The target was a DUF1828 domain-containing protein from Ligilactobacillus agilis, possibly a single domain of it. Its site combined a partly hydrophobic strand surface, loops rich in aspartate, and a helical stretch presenting tyrosine, asparagine and leucine side chains. The binder was a 115-residue nanobody, numbered sequentially rather than by an antibody scheme. All structures and binding outcomes here came from computation, not experiment.

Target sequence: MQTNLISNVMPIDNDSVVITSIAVDYLHDSIEIFKNKDGVLSDDGYTFNNLVNLLDFAKSWDNDEIERVCSRYGCTFNGDTSELICESGNIVYFIQCLTAVEAHVSALANFRVFSSVDKELSSLIDTLDNSQN

Starting nanobody, the first working design: EVQLVESGGGLVQAGESLRLSCAASGSISYIREMGWYRQPPGKQREGVAAINSRGNAEYAESVKGRFAISKANAKNTVYLQMNSLRPEDTAVYYCKVWLPRRQYWGQGTQVTVSS

Structure prediction before any mutation:
Amino acid sequence: MQTNLISNVMPIDNDSVVITSIAVDYLHDSIEIFKNKDGVLSDDGYTFNNLVNLLDFAKSWDNDEIERVCSRYGCTFNGDTSELICESGNIVYFIQCLTAVEAHVSALANFRVFSSVDKELSSLIDTLDNSQN
Amino acid sequence: EVQLVESGGGLVQAGESLRLSCAASGSISYIREMGWYRQPPGKQREGVAAINSRGNAEYAESVKGRFAISKANAKNTVYLQMNSLRPEDTAVYYCKVWLPRRQYWGQGTQVTVSS
Repeated sequence: MQTNLISNVMPIDNDSVVITSIAVDYLHDSIEIFKNKDGVLSDDGYTFNNLVNLLDFAKSWDNDEIERVCSRYGCTFNGDTSELICESGNIVYFIQCLTAVEAHVSALANFRVFSSVDKELSSLIDTLDNSQN
Repeated sequence: EVQLVESGGGLVQAGESLRLSCAASGSISYIREMGWYRQPPGKQREGVAAINSRGNAEYAESVKGRFAISKANAKNTVYLQMNSLRPEDTAVYYCKVWLPRRQYWGQGTQVTVSS
């Protein structure tokens, strides 16, 4: 698996590389990962741009929720640069993080489009969950 | 440094077509993606279409089926064919070129669609 996950590595300056994976993003493009000289991984803001700017899912993007999703994989979101970041350099966890962020945002965006009561339903579910134990 | 030259905007009537072009020149080692964004009057800039280094294209839902993005690799040029234009397509259209760790934006070209 690990030897087949990466299809290409290309230097982009003296100290950084672009890693191309066989995994694909929500838009069915190969996921590209930037690795700096310190081994820190970044998506260069690509996930935020695709979901928020291109697909117009801004209403489903909440920085605190994205940070929680990222933390499950040891990753973070930088709200100033719009980057998803993995300081550990674990490429597998980072790809899983990117995929989980896309799934989270797109699922919320799709449900909001199809239901006029989706927000009130979510509140009711949260209330029921809290009242059951 | 990278320079972007946009062309093709203008005033058209609803139902007509326009083709935008954007040529990138300068110190270009690798273009990750080229795309088009637009800013409608009084609104924030929004994505329209993008095409990556492998030629895979993606579109905003509002333009899918009406707009087509393409590129000429040898010229580092991206095109946006805009068909069946509607008044709500009126906006300043910006070319964006993503090089790793750097994004370059065109100056914008006005597209106005009258009813």

The first variant combined N52T and E58L in CDR2. Binder Asn52 had hydrogen-bonded to target Asp29, and Glu58 had rested against target Leu27 and Leu54. The result was a large predicted gain, and it became the working design. Thr52 kept the hydrogen bond and added packing on Asp29, Leu58 lay against target Leu27 and Asn50, and binder Arg101 gained bonds to target Ser42 and Asp44. Removing a charge from beside the leucines plausibly helped, although neither change was tested alone.

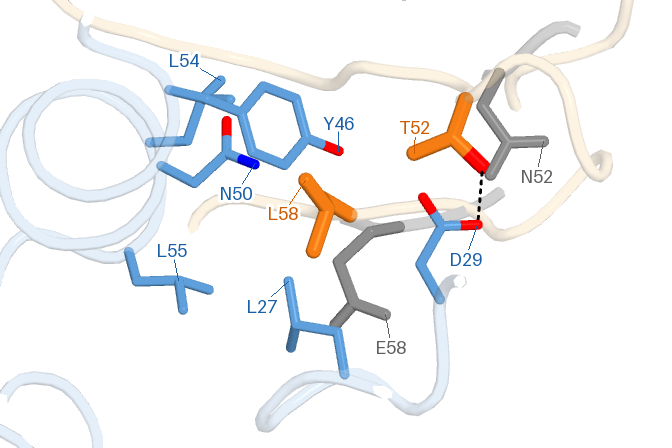
E58L and N52T near target Leu27, Asp29, Asn50 and Leu54, with old side chains gray, new ones orange and target residues blue. Here and below, any dashes link polar atoms that lie close in one sampled model; the text counts only contacts that most of the models share.

Y30V in CDR1 was paired with P100D in CDR3. Binder Tyr30 had packed on target Met10 and Glu32, hydrogen-bonding to the latter, while Pro100 had covered target Ile12, Val18 and Phe34. This variant was a poorer predicted binder. Val30 reached only Met10, and Asp100 merely grazed Ile12. Both the missing hydroxyl and a carboxylate facing a hydrophobic patch could have contributed.

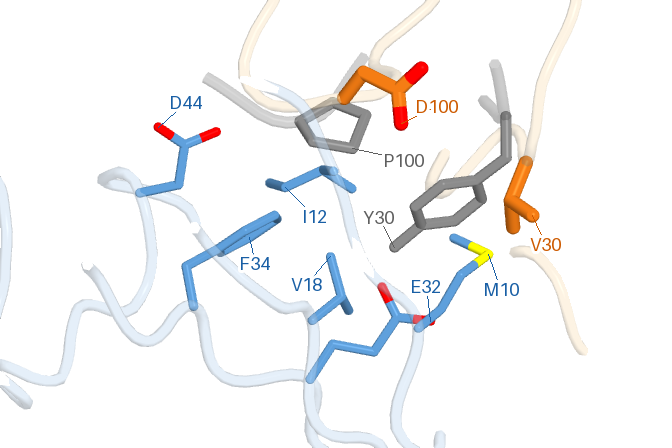
P100D and Y30V with target Met10, Ile12, Val18, Glu32 and Phe34.

E33L and L58Q altered binder Glu33 in CDR1, which lightly touched target Tyr46, Asn49, Asn50 and Leu54, and Leu58, which packed on target Leu27 and Asn50. The pair ranked far lower. No reliable pose emerged, so contacts could not explain the loss.

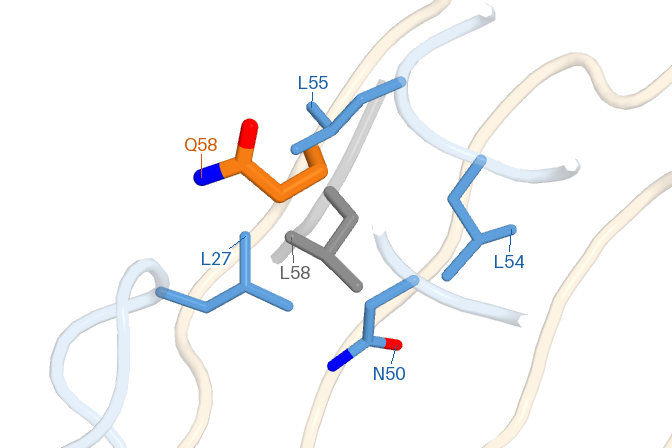
L58Q with target Leu27, Asn50, Leu54 and Leu55.

R32Q and N56L came next. Binder Arg32 had formed salt bridges with target Asp29 and Glu32 and packed on Tyr46; Asn56 had hydrogen-bonded to target Asp29 and the His28 backbone. The combination was computed to be unfavorable. Gln32 settled against target Phe34 and Tyr46, and Leu56 against Leu27 and Asp29. The added packing apparently did not repay the lost polar bonds to this acidic region.

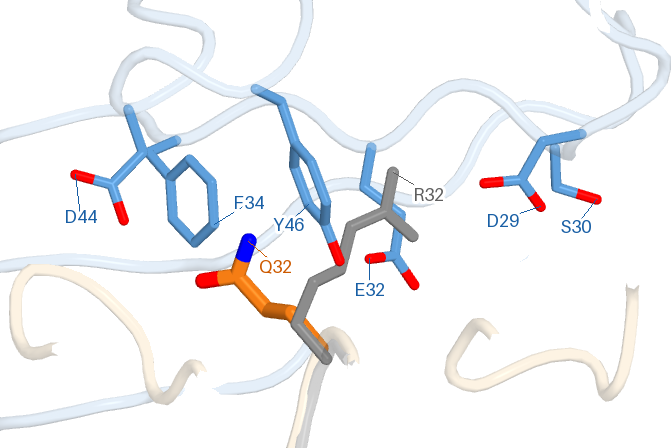
R32Q with target Asp29, Glu32, Phe34 and Tyr46.

Another variant joined R32K, at the same salt-bridging arginine, with W98Y in CDR3. Binder Trp98 had hydrogen-bonded to target Asp44 and lain across Gly45, Tyr46 and Asn49. It ranked lower. Lys32 retained the bridge to target Glu32 but not Asp29, while Tyr98 bonded to the Asp44 backbone and no longer covered Gly45. Preserving charge and aromaticity seemed insufficient without the broader guanidinium and indole groups.

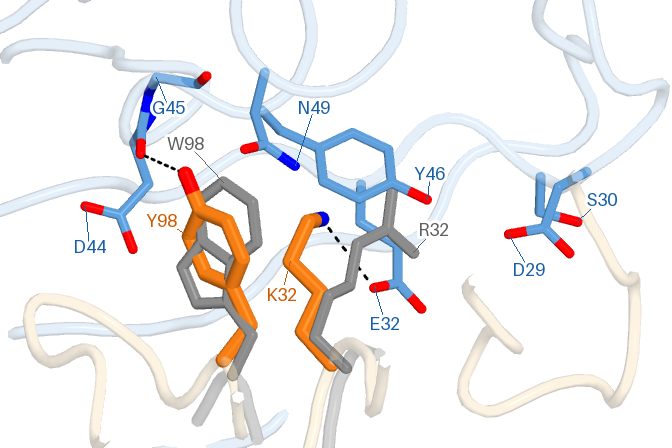
W98Y and R32K with target Asp29, Glu32, Asp44, Gly45, Tyr46 and Asn49.

E33I, at the lightly contacting glutamate, was combined with R101T. Binder Arg101 had packed on target Phe34, hydrogen-bonded to Ser42 and formed salt bridges with Asp44 and Glu83. A large predicted loss followed, and the variant could not be placed with confidence. A short, neutral threonine would be unlikely to replace that network, but the change at position 33 could also have been responsible.

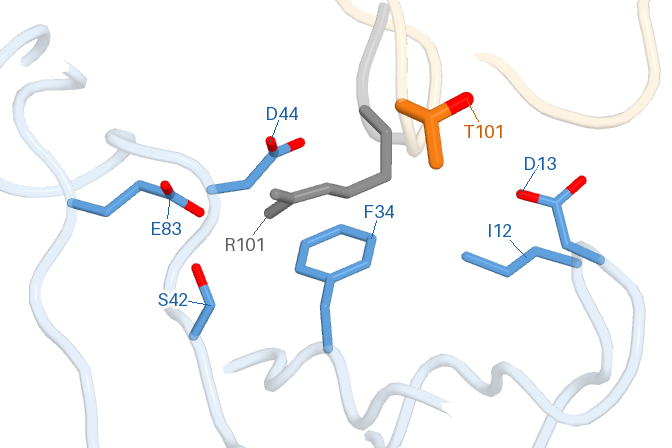
R101T, overlaid on the earlier design's pose, with target Phe34, Ser42, Asp44 and Glu83.

R32Q was then paired with N56R, again replacing the binder residues that bonded to target Asp29, Glu32 and the His28 backbone. This too was a poorer predicted binder. Gln32 packed on target Phe34 and Tyr46, while Arg56 bonded to the Leu27 backbone and lay against Asp29 without forming a salt bridge. A positive charge at position 56 thus did not appear to substitute for the one at 32.

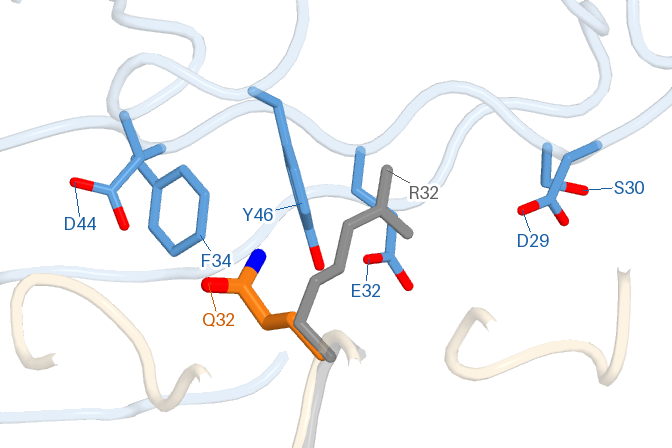
R32Q with target Asp29, Ser30, Glu32, Phe34 and Tyr46.

E33T was made alone, at the binder glutamate that skimmed target Tyr46 and nearby helical residues. It was computed to be strongly unfavorable. Thr33 only brushed Tyr46, binder Leu58 lost target Asn50, and Arg101 lost its hydrogen bond to target Ser42 and salt bridge to Asp44. Position 33 mattered more than its sparse contacts suggested, perhaps because a long, unbranched polar side chain helped seat the nanobody against the helix.

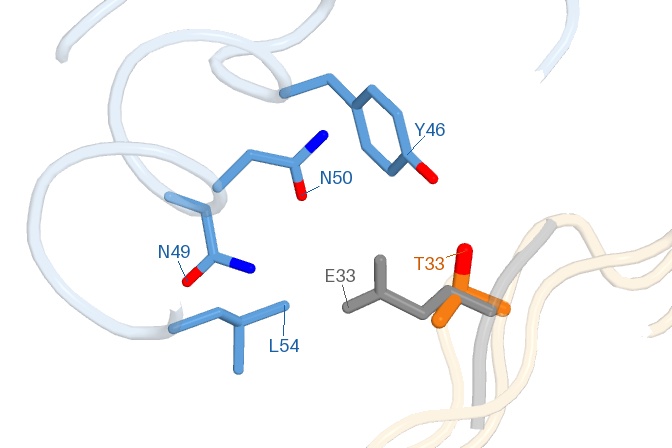
E33T with target Tyr46, Asn49, Asn50 and Leu54.

L58W and Y59R changed adjacent CDR2 residues. Binder Leu58 had packed on target Leu27 and Asn50, whereas Tyr59 had only slight contact with target Leu54 and Leu55. The variant ranked lower. Trp58 reached Leu27, Leu54 and Leu55 but left Asn50, and Arg59 made no lasting contact. The larger ring may have fitted less well despite touching more hydrophobic residues.

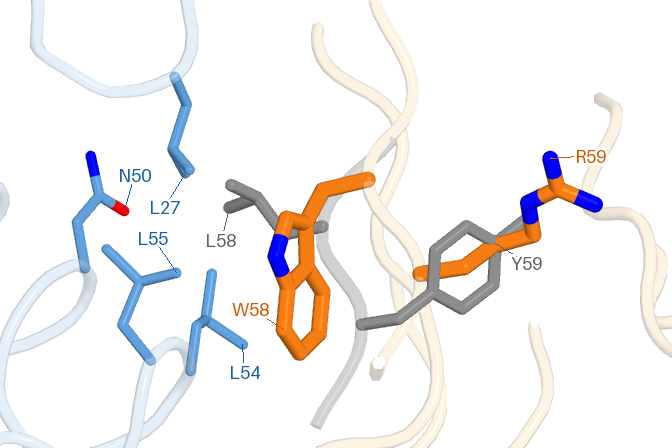
L58W and Y59R with target Leu27, Asn50, Leu54 and Leu55.

Y30S and R32G shortened the CDR1 side chains that gripped target Glu32 and also contacted Met10, Asp29 and Tyr46. The outcome was a much poorer predicted binder with no dependable pose. Serine and glycine presumably could not reach those partners, and glycine may also have loosened the loop.

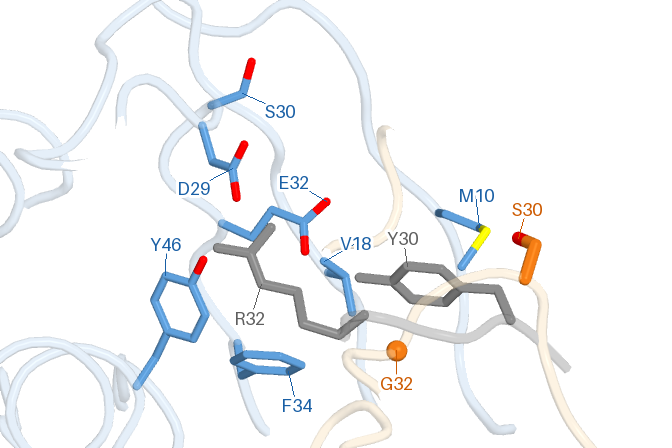
R32G and Y30S with target Met10, Asp29, Glu32 and Tyr46.

L99I altered a CDR3 leucine that scarcely met target Asp44. The predicted ranking was essentially unchanged, and the working design was retained. Ile99 remained just as peripheral, consistent with a position contributing little directly to the interface.

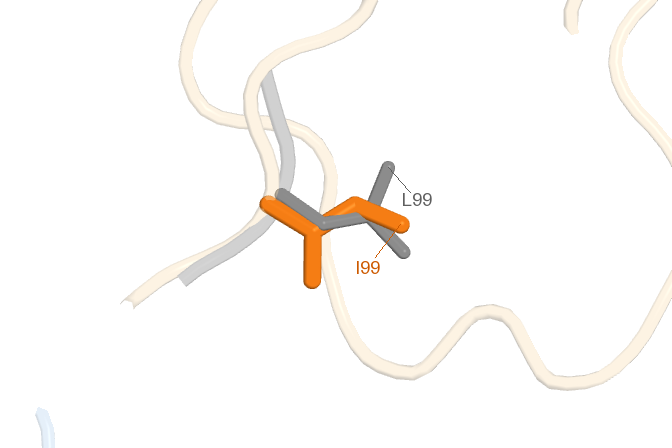
L99I, with no target residue near enough to be drawn.

R54E reversed a charge in CDR2, where binder Arg54 had packed on target Asp29 and Ser30 and hydrogen-bonded to Ser30. The change was computed to be favorable and entered the working design. Glu54 kept those contacts and added a hydrogen bond to the Ser30 backbone. That bond may have helped, but the carboxylate also sat near the like charge of Asp29, so the contacts explained the result only partly.

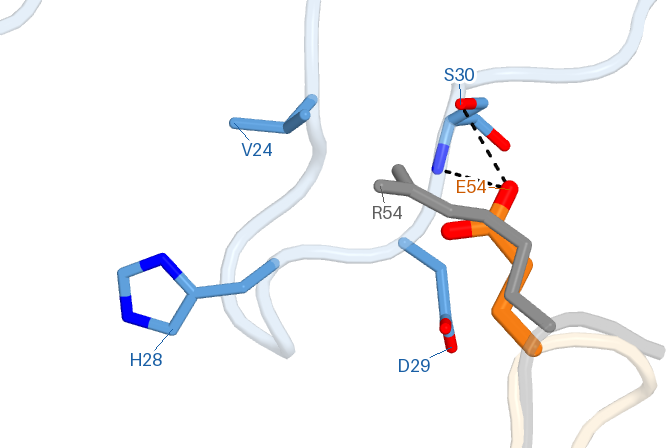
R54E with target His28, Asp29 and Ser30.

E33Q was combined with Q103R in CDR3. In the updated working design, binder Glu33 packed on target Tyr46 and hydrogen-bonded to Asn50, while Gln103 had no persistent partner. The variant was a better predicted binder, and both changes were carried forward. Gln33 preserved the glutamate's contacts, and Arg103 formed a salt bridge and a hydrogen bond to the backbone of target Asp44. Removing a negative charge and adding a positive one probably suited the acidic site, though their contributions were not separated.

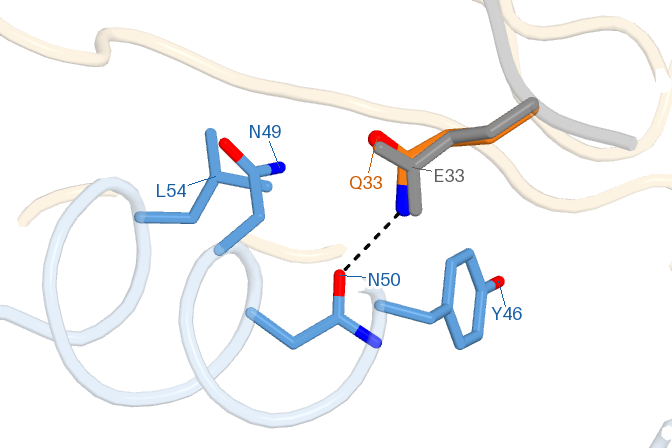
E33Q with target Tyr46, Asn49, Asn50 and Leu54.

T52H and W98I replaced the binder threonine bonded to target Asp29 and the tryptophan spanning target Asp44, Gly45, Tyr46 and Asn49. Together they gave a predicted loss. His52 maintained the Asp29 contacts, but Ile98 made only a glancing contact with Asn49. Loss of the indole's flat surface and hydrogen-bond donor was the likelier cause.

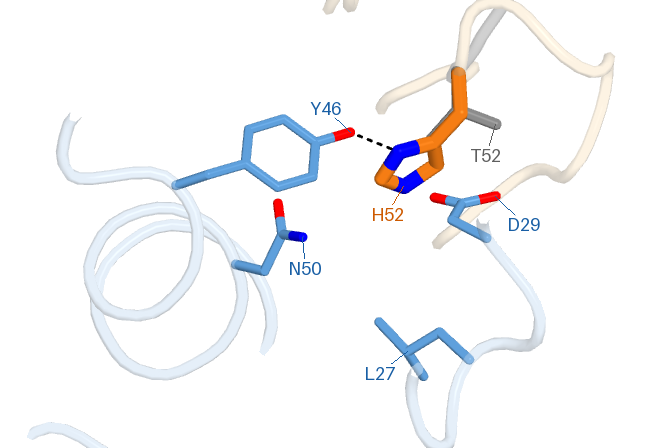
T52H with target Leu27, Asp29, Tyr46 and Asn50.

Q33Y and W98Y placed tyrosines where binder Gln33 had bonded to target Asn50 and Trp98 to target Asp44, both while packing on Tyr46. This variant ranked far lower. Both tyrosines packed on Tyr46, with Tyr33 also touching target Leu54 and Tyr98 bonding to Asn49, but the original hydrogen bonds disappeared. Binder Ala60 and Glu61 also lost backbone bonds to target Leu54 and Asp56, suggesting that the new rings had shifted the fit along the helix.

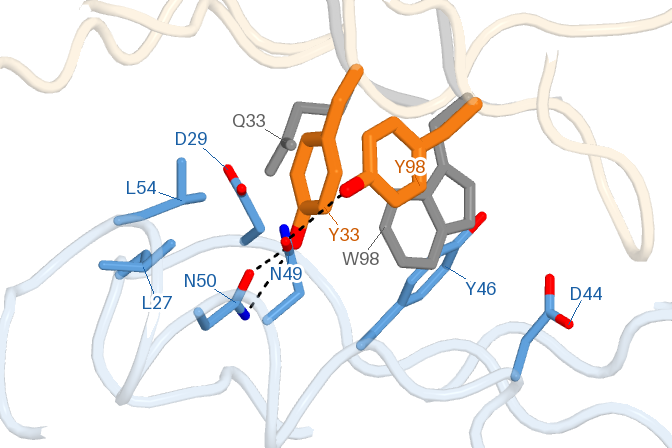
Q33Y and W98Y with target Asp44, Tyr46, Asn49, Asn50 and Leu54.

Y30F and L58F followed. Binder Tyr30 had contacted target Met10 and hydrogen-bonded to Glu32, and Leu58 by then nestled among target Leu27, Asn50, Leu54 and Leu55. The predicted loss was large. Phe30 retained only Met10 and Phe58 only Leu27, while the binder framework lost contacts with Leu54. The absent hydroxyl and a rigid ring in a space suited to leucine were both plausible causes.

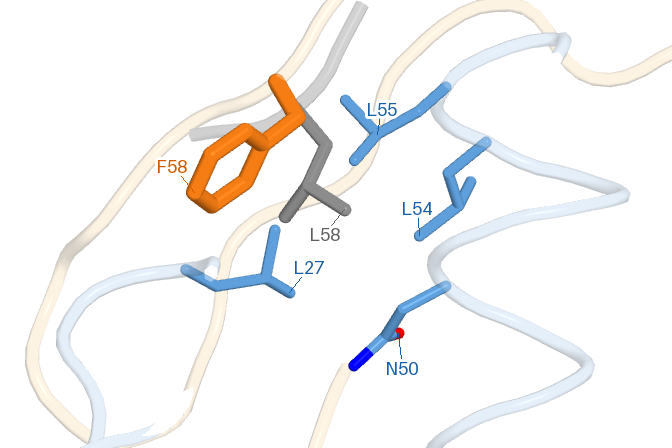
L58F with target Leu27, Asn50, Leu54 and Leu55.

R102K changed the CDR3 arginine that formed a salt bridge with target Asp13. It was computed to be neutral and was not adopted. Lys102 made the same bridge, suggesting that either positive side chain could serve there.

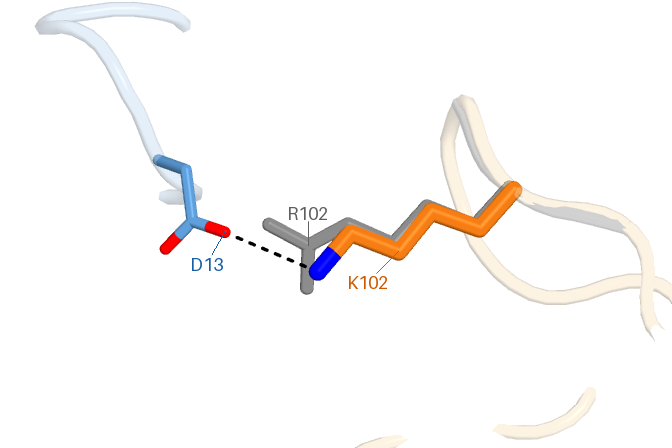
R102K with target Asp13.

P100S replaced the binder proline lying on target Ile12, Val18 and Phe34. The variant was a poorer predicted binder. Ser100 only grazed target Ile12, Phe34 and Asp44. As with aspartate earlier, a polar residue probably covered this patch poorly, and losing proline's rigidity may have added to the cost.

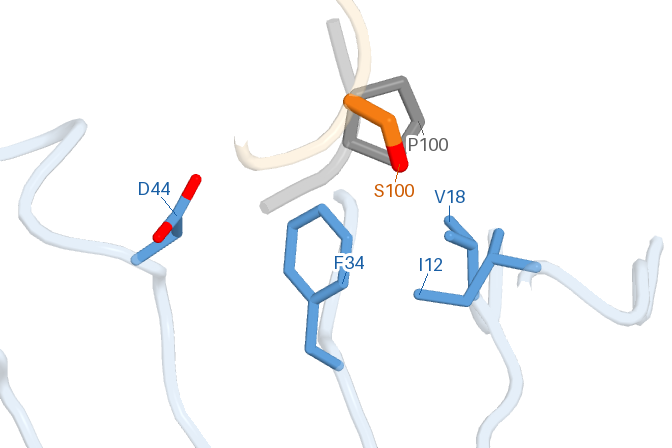
P100S with target Ile12, Val18, Phe34 and Asp44.

The best design overall carried E33Q, N52T, R54E, E58L and Q103R. It was a far better predicted binder than the starting nanobody, with a confidently modelled interface.

Final sequence: EVQLVESGGGLVQAGESLRLSCAASGSISYIRQMGWYRQPPGKQREGVAAITSEGNALYAESVKGRFAISKANAKNTVYLQMNSLRPEDTAVYYCKVWLPRRRYWGQGTQVTVSS

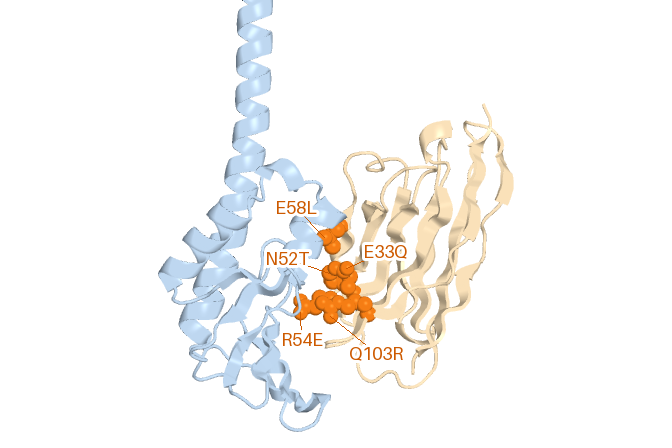
The whole final complex, with the target pale blue, the binder pale orange and side chains differing from the start shown as orange spheres.

Overall, the predictions favored positive charges and hydrogen-bond donors facing the target's carboxylates. Binder Tyr30 and Arg32 engaged target Glu32, Thr52 and Asn56 engaged Asp29, Trp98, Arg101 and Arg103 converged on Asp44, and arginine or lysine at 102 met Asp13. Binder position 54 was an exception, preferring glutamate to arginine beside target Asp29 and Ser30. The hydrophobic patches favored compact nonpolar partners: binder Pro100 on target Ile12, Val18 and Phe34, and binder Leu58 among target Leu27, Leu54 and Leu55. The helix around target Tyr46 favored the broad indole of Trp98 and a long polar side chain, glutamine or glutamate, at binder position 33. The predictions argued against threonine at 33 and serine at 100. On the less direct evidence of paired changes, they also disfavored hydrophobic or aromatic residues at 33, aromatic rings at 58, and replacing Tyr30, Arg32, Trp98 or Arg101.